# An antibody meets a Hoeflea regulator

The target, a putative transcriptional regulator from an unclassified Hoeflea: MMKMNSAVKVFSVLAHEGRVQLLQTLVQAGDKGSSVSALADAIGQNLKTVSAQLLLMADAELVIARREGKQMIYCAQYETLGALFSFIMHDCCGGNEDLRRTVQRVCKC

The starting antibody, as heavy and light variable domains: VH: QVQLVQSGAEVKKPGASVKVSCKASGYPTNLRLIHWVRQAPGQGLEWMGEIDSTTGKTNYNEKFKSRVTMTRDTSTSTVYMELSSLRSEDTAVYYCARLPVEYILNLWGQGTTVTVSS VL: DIQMTQSPSSLSASVGDRVTITCRASQGIDDLLAWYQQKPGKAPKLLIYSADLLRTGVPSRFSGSGSGTDFTFTISSLQPEDIATYYCQQTYDGSLTFGQGTKLEIK

On the target, the site spans a helical stretch from Lys48 to Asp59, the loop residue Glu61, strands carrying Arg67, Met72 and Tyr74, and a patch around Glu79. Antibody residues are marked heavy or light and numbered sequentially along each chain.

Every structure here is a model, and every verdict on binding is a prediction drawn from it, not a measurement. Each mutant is built on the best design so far, called the reference, and compared with it.

## Heavy CDR-H1 and CDR-H2

How does heavy Asn59Asp stack up against the starting antibody? It comes out ahead in predicted binding and becomes the reference. The asparagine only grazes target Arg67, and the aspartate makes no lasting contact in this model. A negative charge near that arginine may help, but no direct bond accounts for the gain.

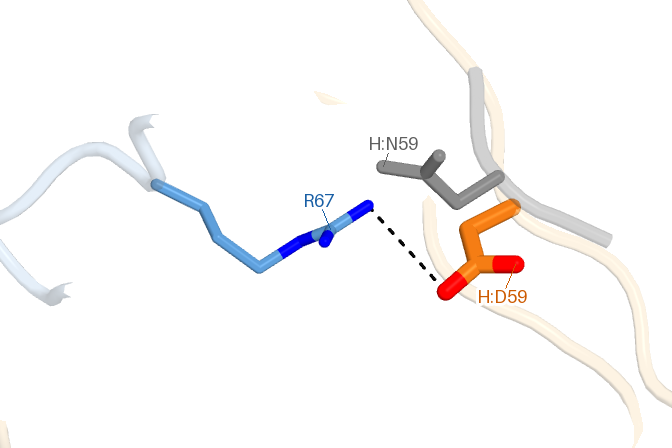
Heavy Asn59Asp near target Arg67, with the old side chain in gray, the new one in orange and the target in blue. The close-ups each come from a single predicted structure, whose polar contacts are dashed; the discussion ignores those that don't recur across predictions.

What are heavy Leu33Val and Glu50Arg together likely to do to binding? Likely diminish it severely. In the reference, heavy Leu33 rests against target Ala65, Arg66 and Met72, while heavy Glu50 forms a salt bridge with target Arg67. The mutant cannot be placed reliably on the target. Shortening the leucine could cost packing, and reversing the charge could repel Arg67, but their effects cannot be separated.

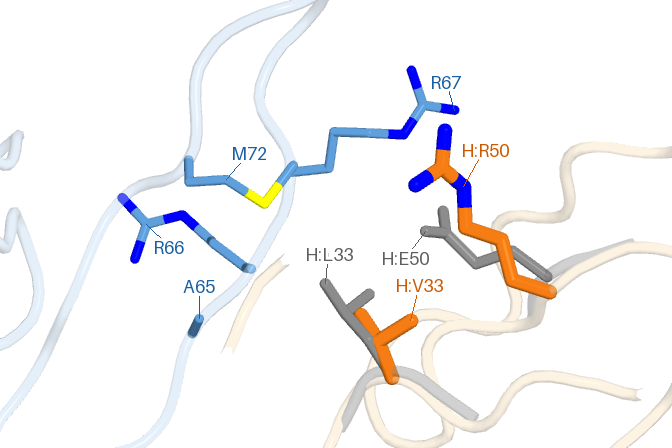
Heavy Leu33Val and Glu50Arg overlaid on the reference pose, with target Ala65, Arg66, Arg67 and Met72.

What does pairing heavy Asn30Val with Glu50Trp do to binding? It weakens predicted binding sharply, leaving no trustworthy pose. Heavy Asn30 hydrogen-bonds to target Gln77 through its backbone, which valine could in principle also do. Tryptophan, however, cannot replace the salt bridge to target Arg67. That makes heavy Glu50 a suspect in both double mutants, though it is never changed alone.

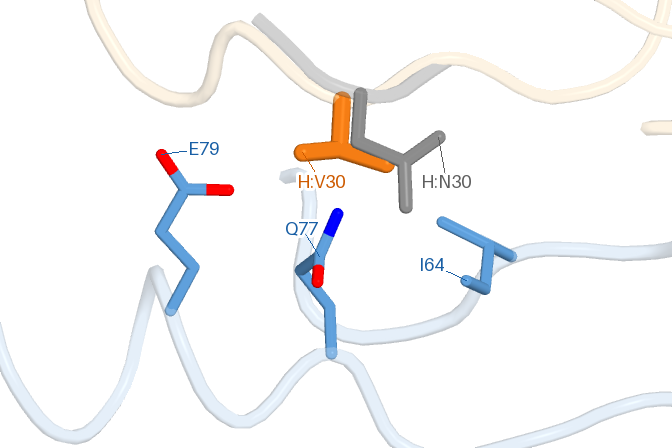
Heavy Asn30Val overlaid on the reference pose, with target Ile64, Gln77 and Glu79.

## Around CDR-H3 and the neighboring light chain

Would heavy Tyr103Trp tighten or loosen the grip on the target? Loosen it, according to the prediction. The tyrosine only brushes target Arg67 and Lys70 in this model, whereas the tryptophan lies against Arg67 and Met72. The closer contact brings no benefit, perhaps because the larger double ring is an awkward fit.

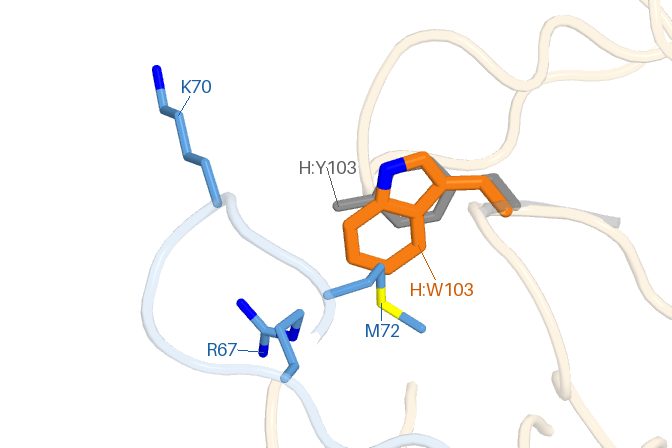
Heavy Tyr103Trp beside target Arg67, Lys70 and Met72.

Is light Tyr49Arg predicted to strengthen or weaken binding? To weaken it greatly. This framework tyrosine covers Ala52 and Leu55 on the target's helix, and with arginine the model finds no convincing arrangement. A charged, flexible side chain may be a poorer cover for that nonpolar patch.

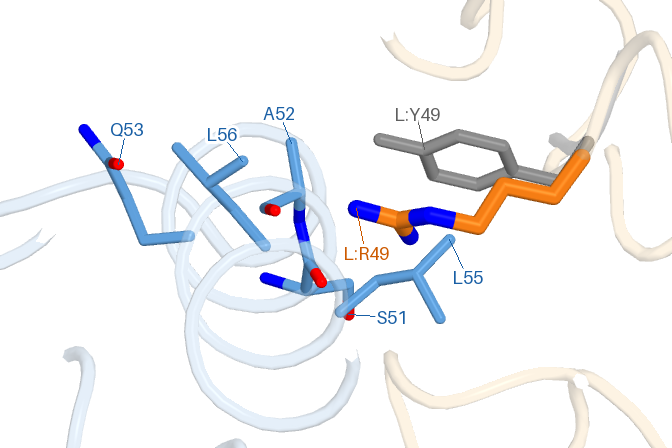
Light Tyr49Arg overlaid on the reference pose, with target Ser51, Ala52, Leu55 and Leu56.

How does heavy Tyr103Ile compare with the reference? It falls far behind in predicted binding, with no dependable pose. The tyrosine's light contact with target Arg67 and Lys70 hardly explains so large a loss. Possibly a flat ring supports the shape of CDR-H3 in a way that branched isoleucine cannot.

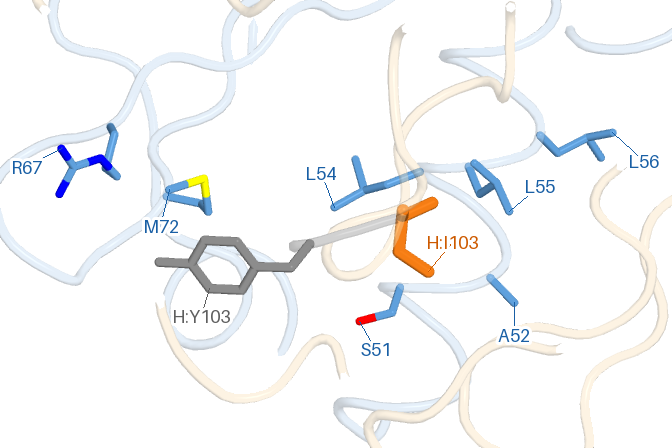
Heavy Tyr103Ile overlaid on the reference pose, with target residues including Leu55, Arg67 and Met72.

What is the combination of heavy Arg32Gln and Val101Tyr likely to do to binding? Likely reduce it drastically. Heavy Arg32 leans on target Ile64 and Arg66, despite sharing the latter's charge, and heavy Val101 nestles among target Leu54, Leu55 and Tyr74. The mutant's placement is uncertain. Glutamine should ease the repulsion, while tyrosine may overfill the valine's niche, but neither is tested separately.

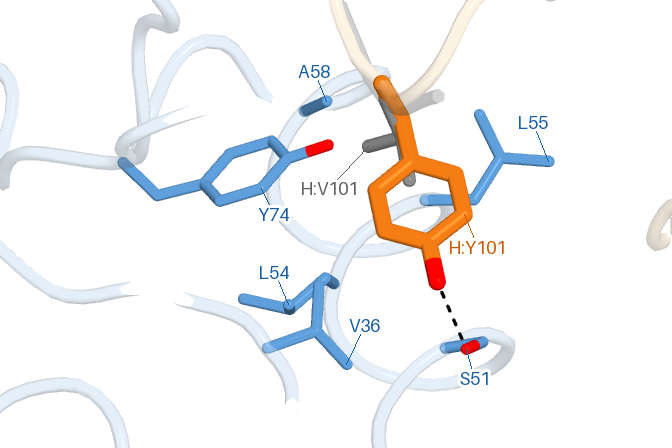
Heavy Val101Tyr among target residues including Leu54, Leu55, Ala58 and Tyr74.

What does light Leu32Lys do to binding? It strengthens predicted binding, and the lysine joins heavy Asp59 in the reference. Neither side chain at this CDR-L1 position keeps in touch with the target, so the contacts leave the gain unexplained.

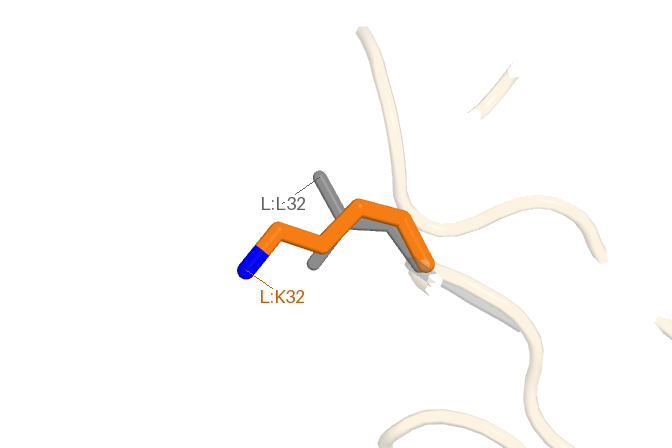
Light Leu32Lys, with no target residue close enough to be drawn.

Would heavy Tyr103Phe tighten or loosen the modeled grip? Neither, likely, so tyrosine stays. In the current reference, it both lies against target Arg67 and hydrogen-bonds to it. Phenylalanine keeps the packing and gives up the bond. Taken with the tryptophan and isoleucine mutants, this suggests that a single aromatic ring matters more than the hydroxyl.

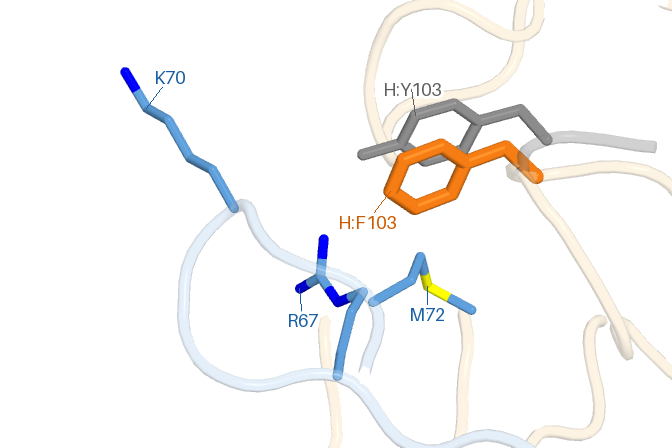
Heavy Tyr103Phe beside target Arg67, Lys70 and Met72.

Are heavy His35Thr and Arg98Lys together predicted to strengthen or weaken binding? Neither; it stays about the same, and the pair is not kept. The threonine loses the histidine's glancing contact with target Arg67, while heavy Leu33 and Glu50 now press against that residue. The lysine preserves the arginine's salt bridge to target Glu61 and hydrogen-bonds to the backbone of target Ala58. Keeping the positive charge plausibly makes this swap tolerable.

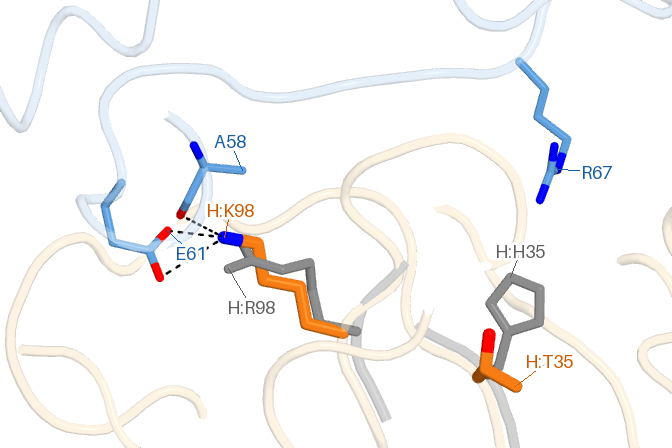
Heavy Arg98Lys and His35Thr with target Ala58, Glu61 and Arg67.

Where does heavy Arg98Tyr stand against the reference? Far behind it in predicted binding, and without a credible pose. Tyrosine has no charge to pair with target Glu61. Since the lysine-bearing mutant holds steady, the salt bridge looks like an important anchor.

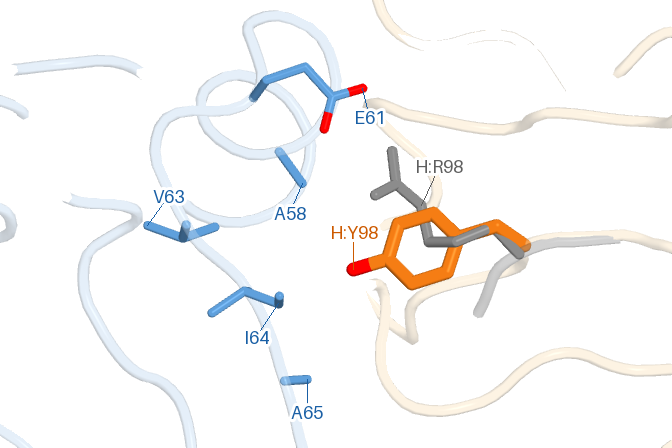
Heavy Arg98Tyr overlaid on the reference pose, with target Ala58, Glu61 and Ile64.

What are heavy Pro100Ala and light Gly94Pro likely to do to binding? Likely enhance it, and both enter the reference. Heavy Pro100 sits against target Ala58, while the smaller alanine only skims that residue and its neighbors, including Leu55 and Tyr74. Light Gly94 has no stable contact, but proline there meets target Arg67 and Lys70.

Elsewhere, heavy Tyr27 reaches target Met1, heavy Leu33 meets target Arg67, and heavy Tyr103 hydrogen-bonds to the backbone of target Lys70. The new proline may stiffen CDR-L3 while the alanine lets CDR-H3 settle, but the credit belongs to the pair.

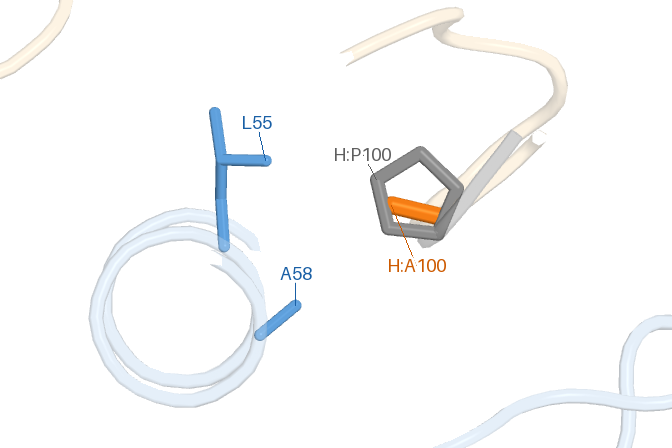
Heavy Pro100Ala beside target Leu55 and Ala58.

## The target's helix and the Glu79 patch

What does light Tyr49Met do to binding? Nothing notable; predicted binding holds steady, and tyrosine remains. Methionine keeps the contact with target Leu55 and trades Ala52 for Ser51, while heavy Leu33 slips off target Met72. This position seems to need nonpolar bulk more than a ring.

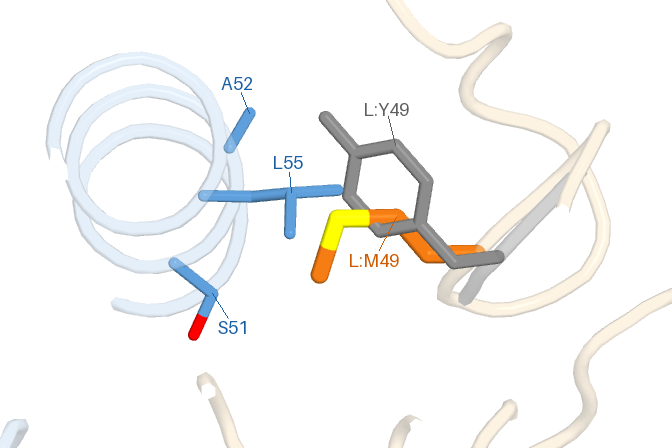
Light Tyr49Met with target Ser51, Ala52 and Leu55.

Would heavy Pro28Ile tighten or loosen the grip? Probably neither, so the reference is unchanged. The proline touches target Glu61, Gln77 and Glu79, and isoleucine keeps all but Glu79. Heavy Tyr27 shifts from target Met1 to Thr80, and heavy Asn30 loses its backbone bond to target Gln77. The loop appears to adjust at little net cost.

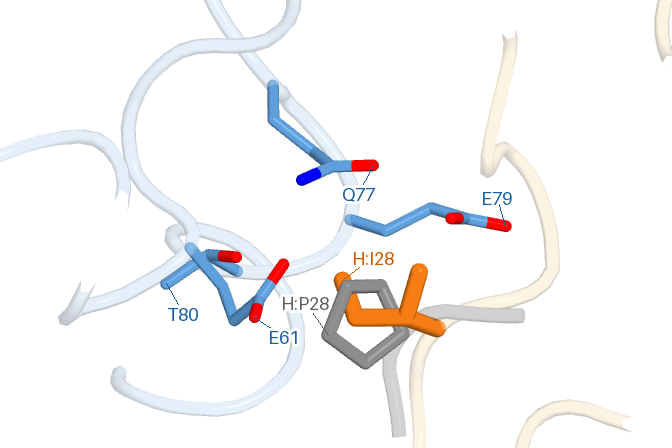
Heavy Pro28Ile with target Glu61, Gln77, Glu79 and Thr80.

Is heavy Tyr27Asp combined with light Tyr49Arg predicted to strengthen or weaken binding? To weaken it. Heavy Tyr27 lies across target Met1, Glu79 and Ala83, whereas aspartate scarcely reaches Met1, Met2 and Ala83. Heavy Thr29 also loses its hydrogen bonds to target Glu79, and heavy Pro28 leaves target Gln77. A short acid beside Glu79 could plausibly unsettle this loop.

Light Arg49, meanwhile, keeps the tyrosine's contacts with target Ala52 and Leu55 and hydrogen-bonds to Ser51. Arginine can therefore be accommodated in this background, although both mutants carrying it lose ground. How much each mutation costs here is unresolved.

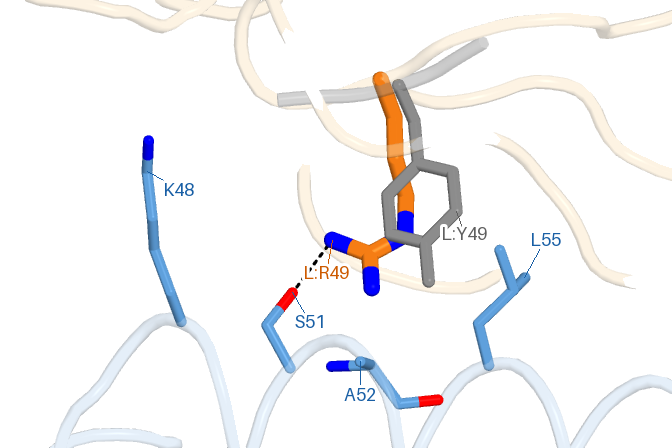
Light Tyr49Arg with target Lys48, Ser51, Ala52 and Leu55.

How does light Thr56Ile stack up against the reference? Roughly level in predicted binding, so it is not carried forward. Both side chains rest on target Leu56, and making this contact more hydrophobic seems to add little.

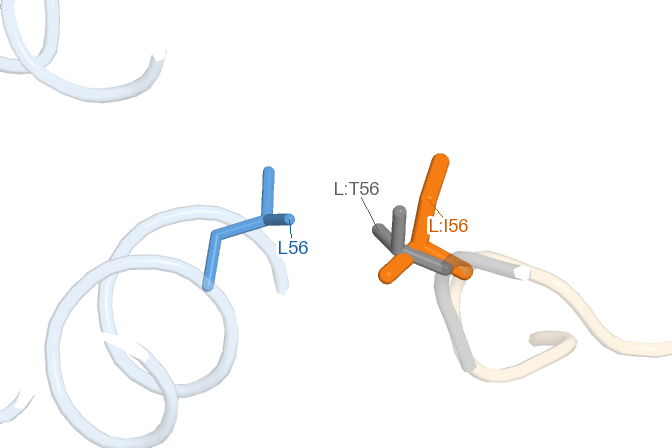
Light Thr56Ile beside target Leu56.

## The whole interface

The best design carries heavy Asn59Asp and Pro100Ala with light Leu32Lys and Gly94Pro. It is predicted to bind far better than the starting antibody, and its interface is modeled with confidence.

Its sequence: VH: QVQLVQSGAEVKKPGASVKVSCKASGYPTNLRLIHWVRQAPGQGLEWMGEIDSTTGKTDYNEKFKSRVTMTRDTSTSTVYMELSSLRSEDTAVYYCARLAVEYILNLWGQGTTVTVSS VL: DIQMTQSPSSLSASVGDRVTITCRASQGIDDKLAWYQQKPGKAPKLLIYSADLLRTGVPSRFSGSGSGTDFTFTISSLQPEDIATYYCQQTYDPSLTFGQGTKLEIK

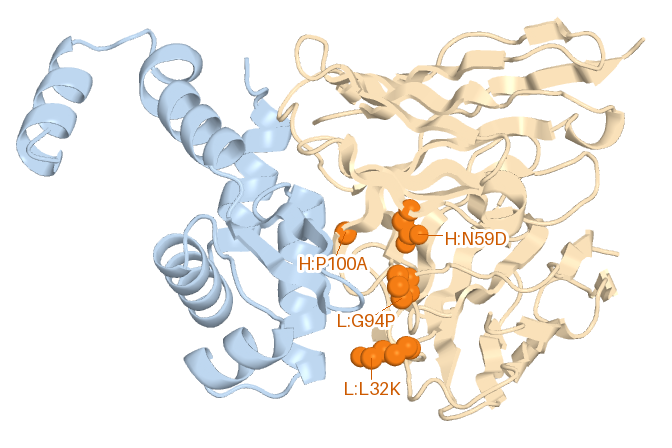
The final complex, with the target in pale blue, the antibody in pale orange and the side chains that differ from the start as orange spheres.

The predictions favor a nonpolar center ringed by complementary charges. In the final model, heavy Val101 fits among target Leu54, Leu55 and Tyr74, with light position 49 covering Leu55, where tyrosine or methionine serves. Heavy Leu33 and light Pro94 lie against target Arg67, as does heavy position 103, which favors tyrosine or phenylalanine. Heavy Tyr27 and Thr29 hold the target's Glu79 patch.

Around that center, acids meet the target's bases: heavy Glu50 and Asp59 pair with Arg67, light Asp31 and Asp52 with Lys48, and light Asp93 with Lys70. Target Asp59 pairs with light Arg55, and target Glu61 favors arginine or lysine at heavy position 98. The light-chain salt bridges are seen in the model but never tested by mutation.

The predictions argue against tyrosine at heavy 98, tryptophan or isoleucine at heavy 103, and arginine at light 49. More tentatively, because the evidence comes from double mutants, they favor keeping the acid at heavy 50, a compact side chain at heavy 101 and the ring at heavy 27.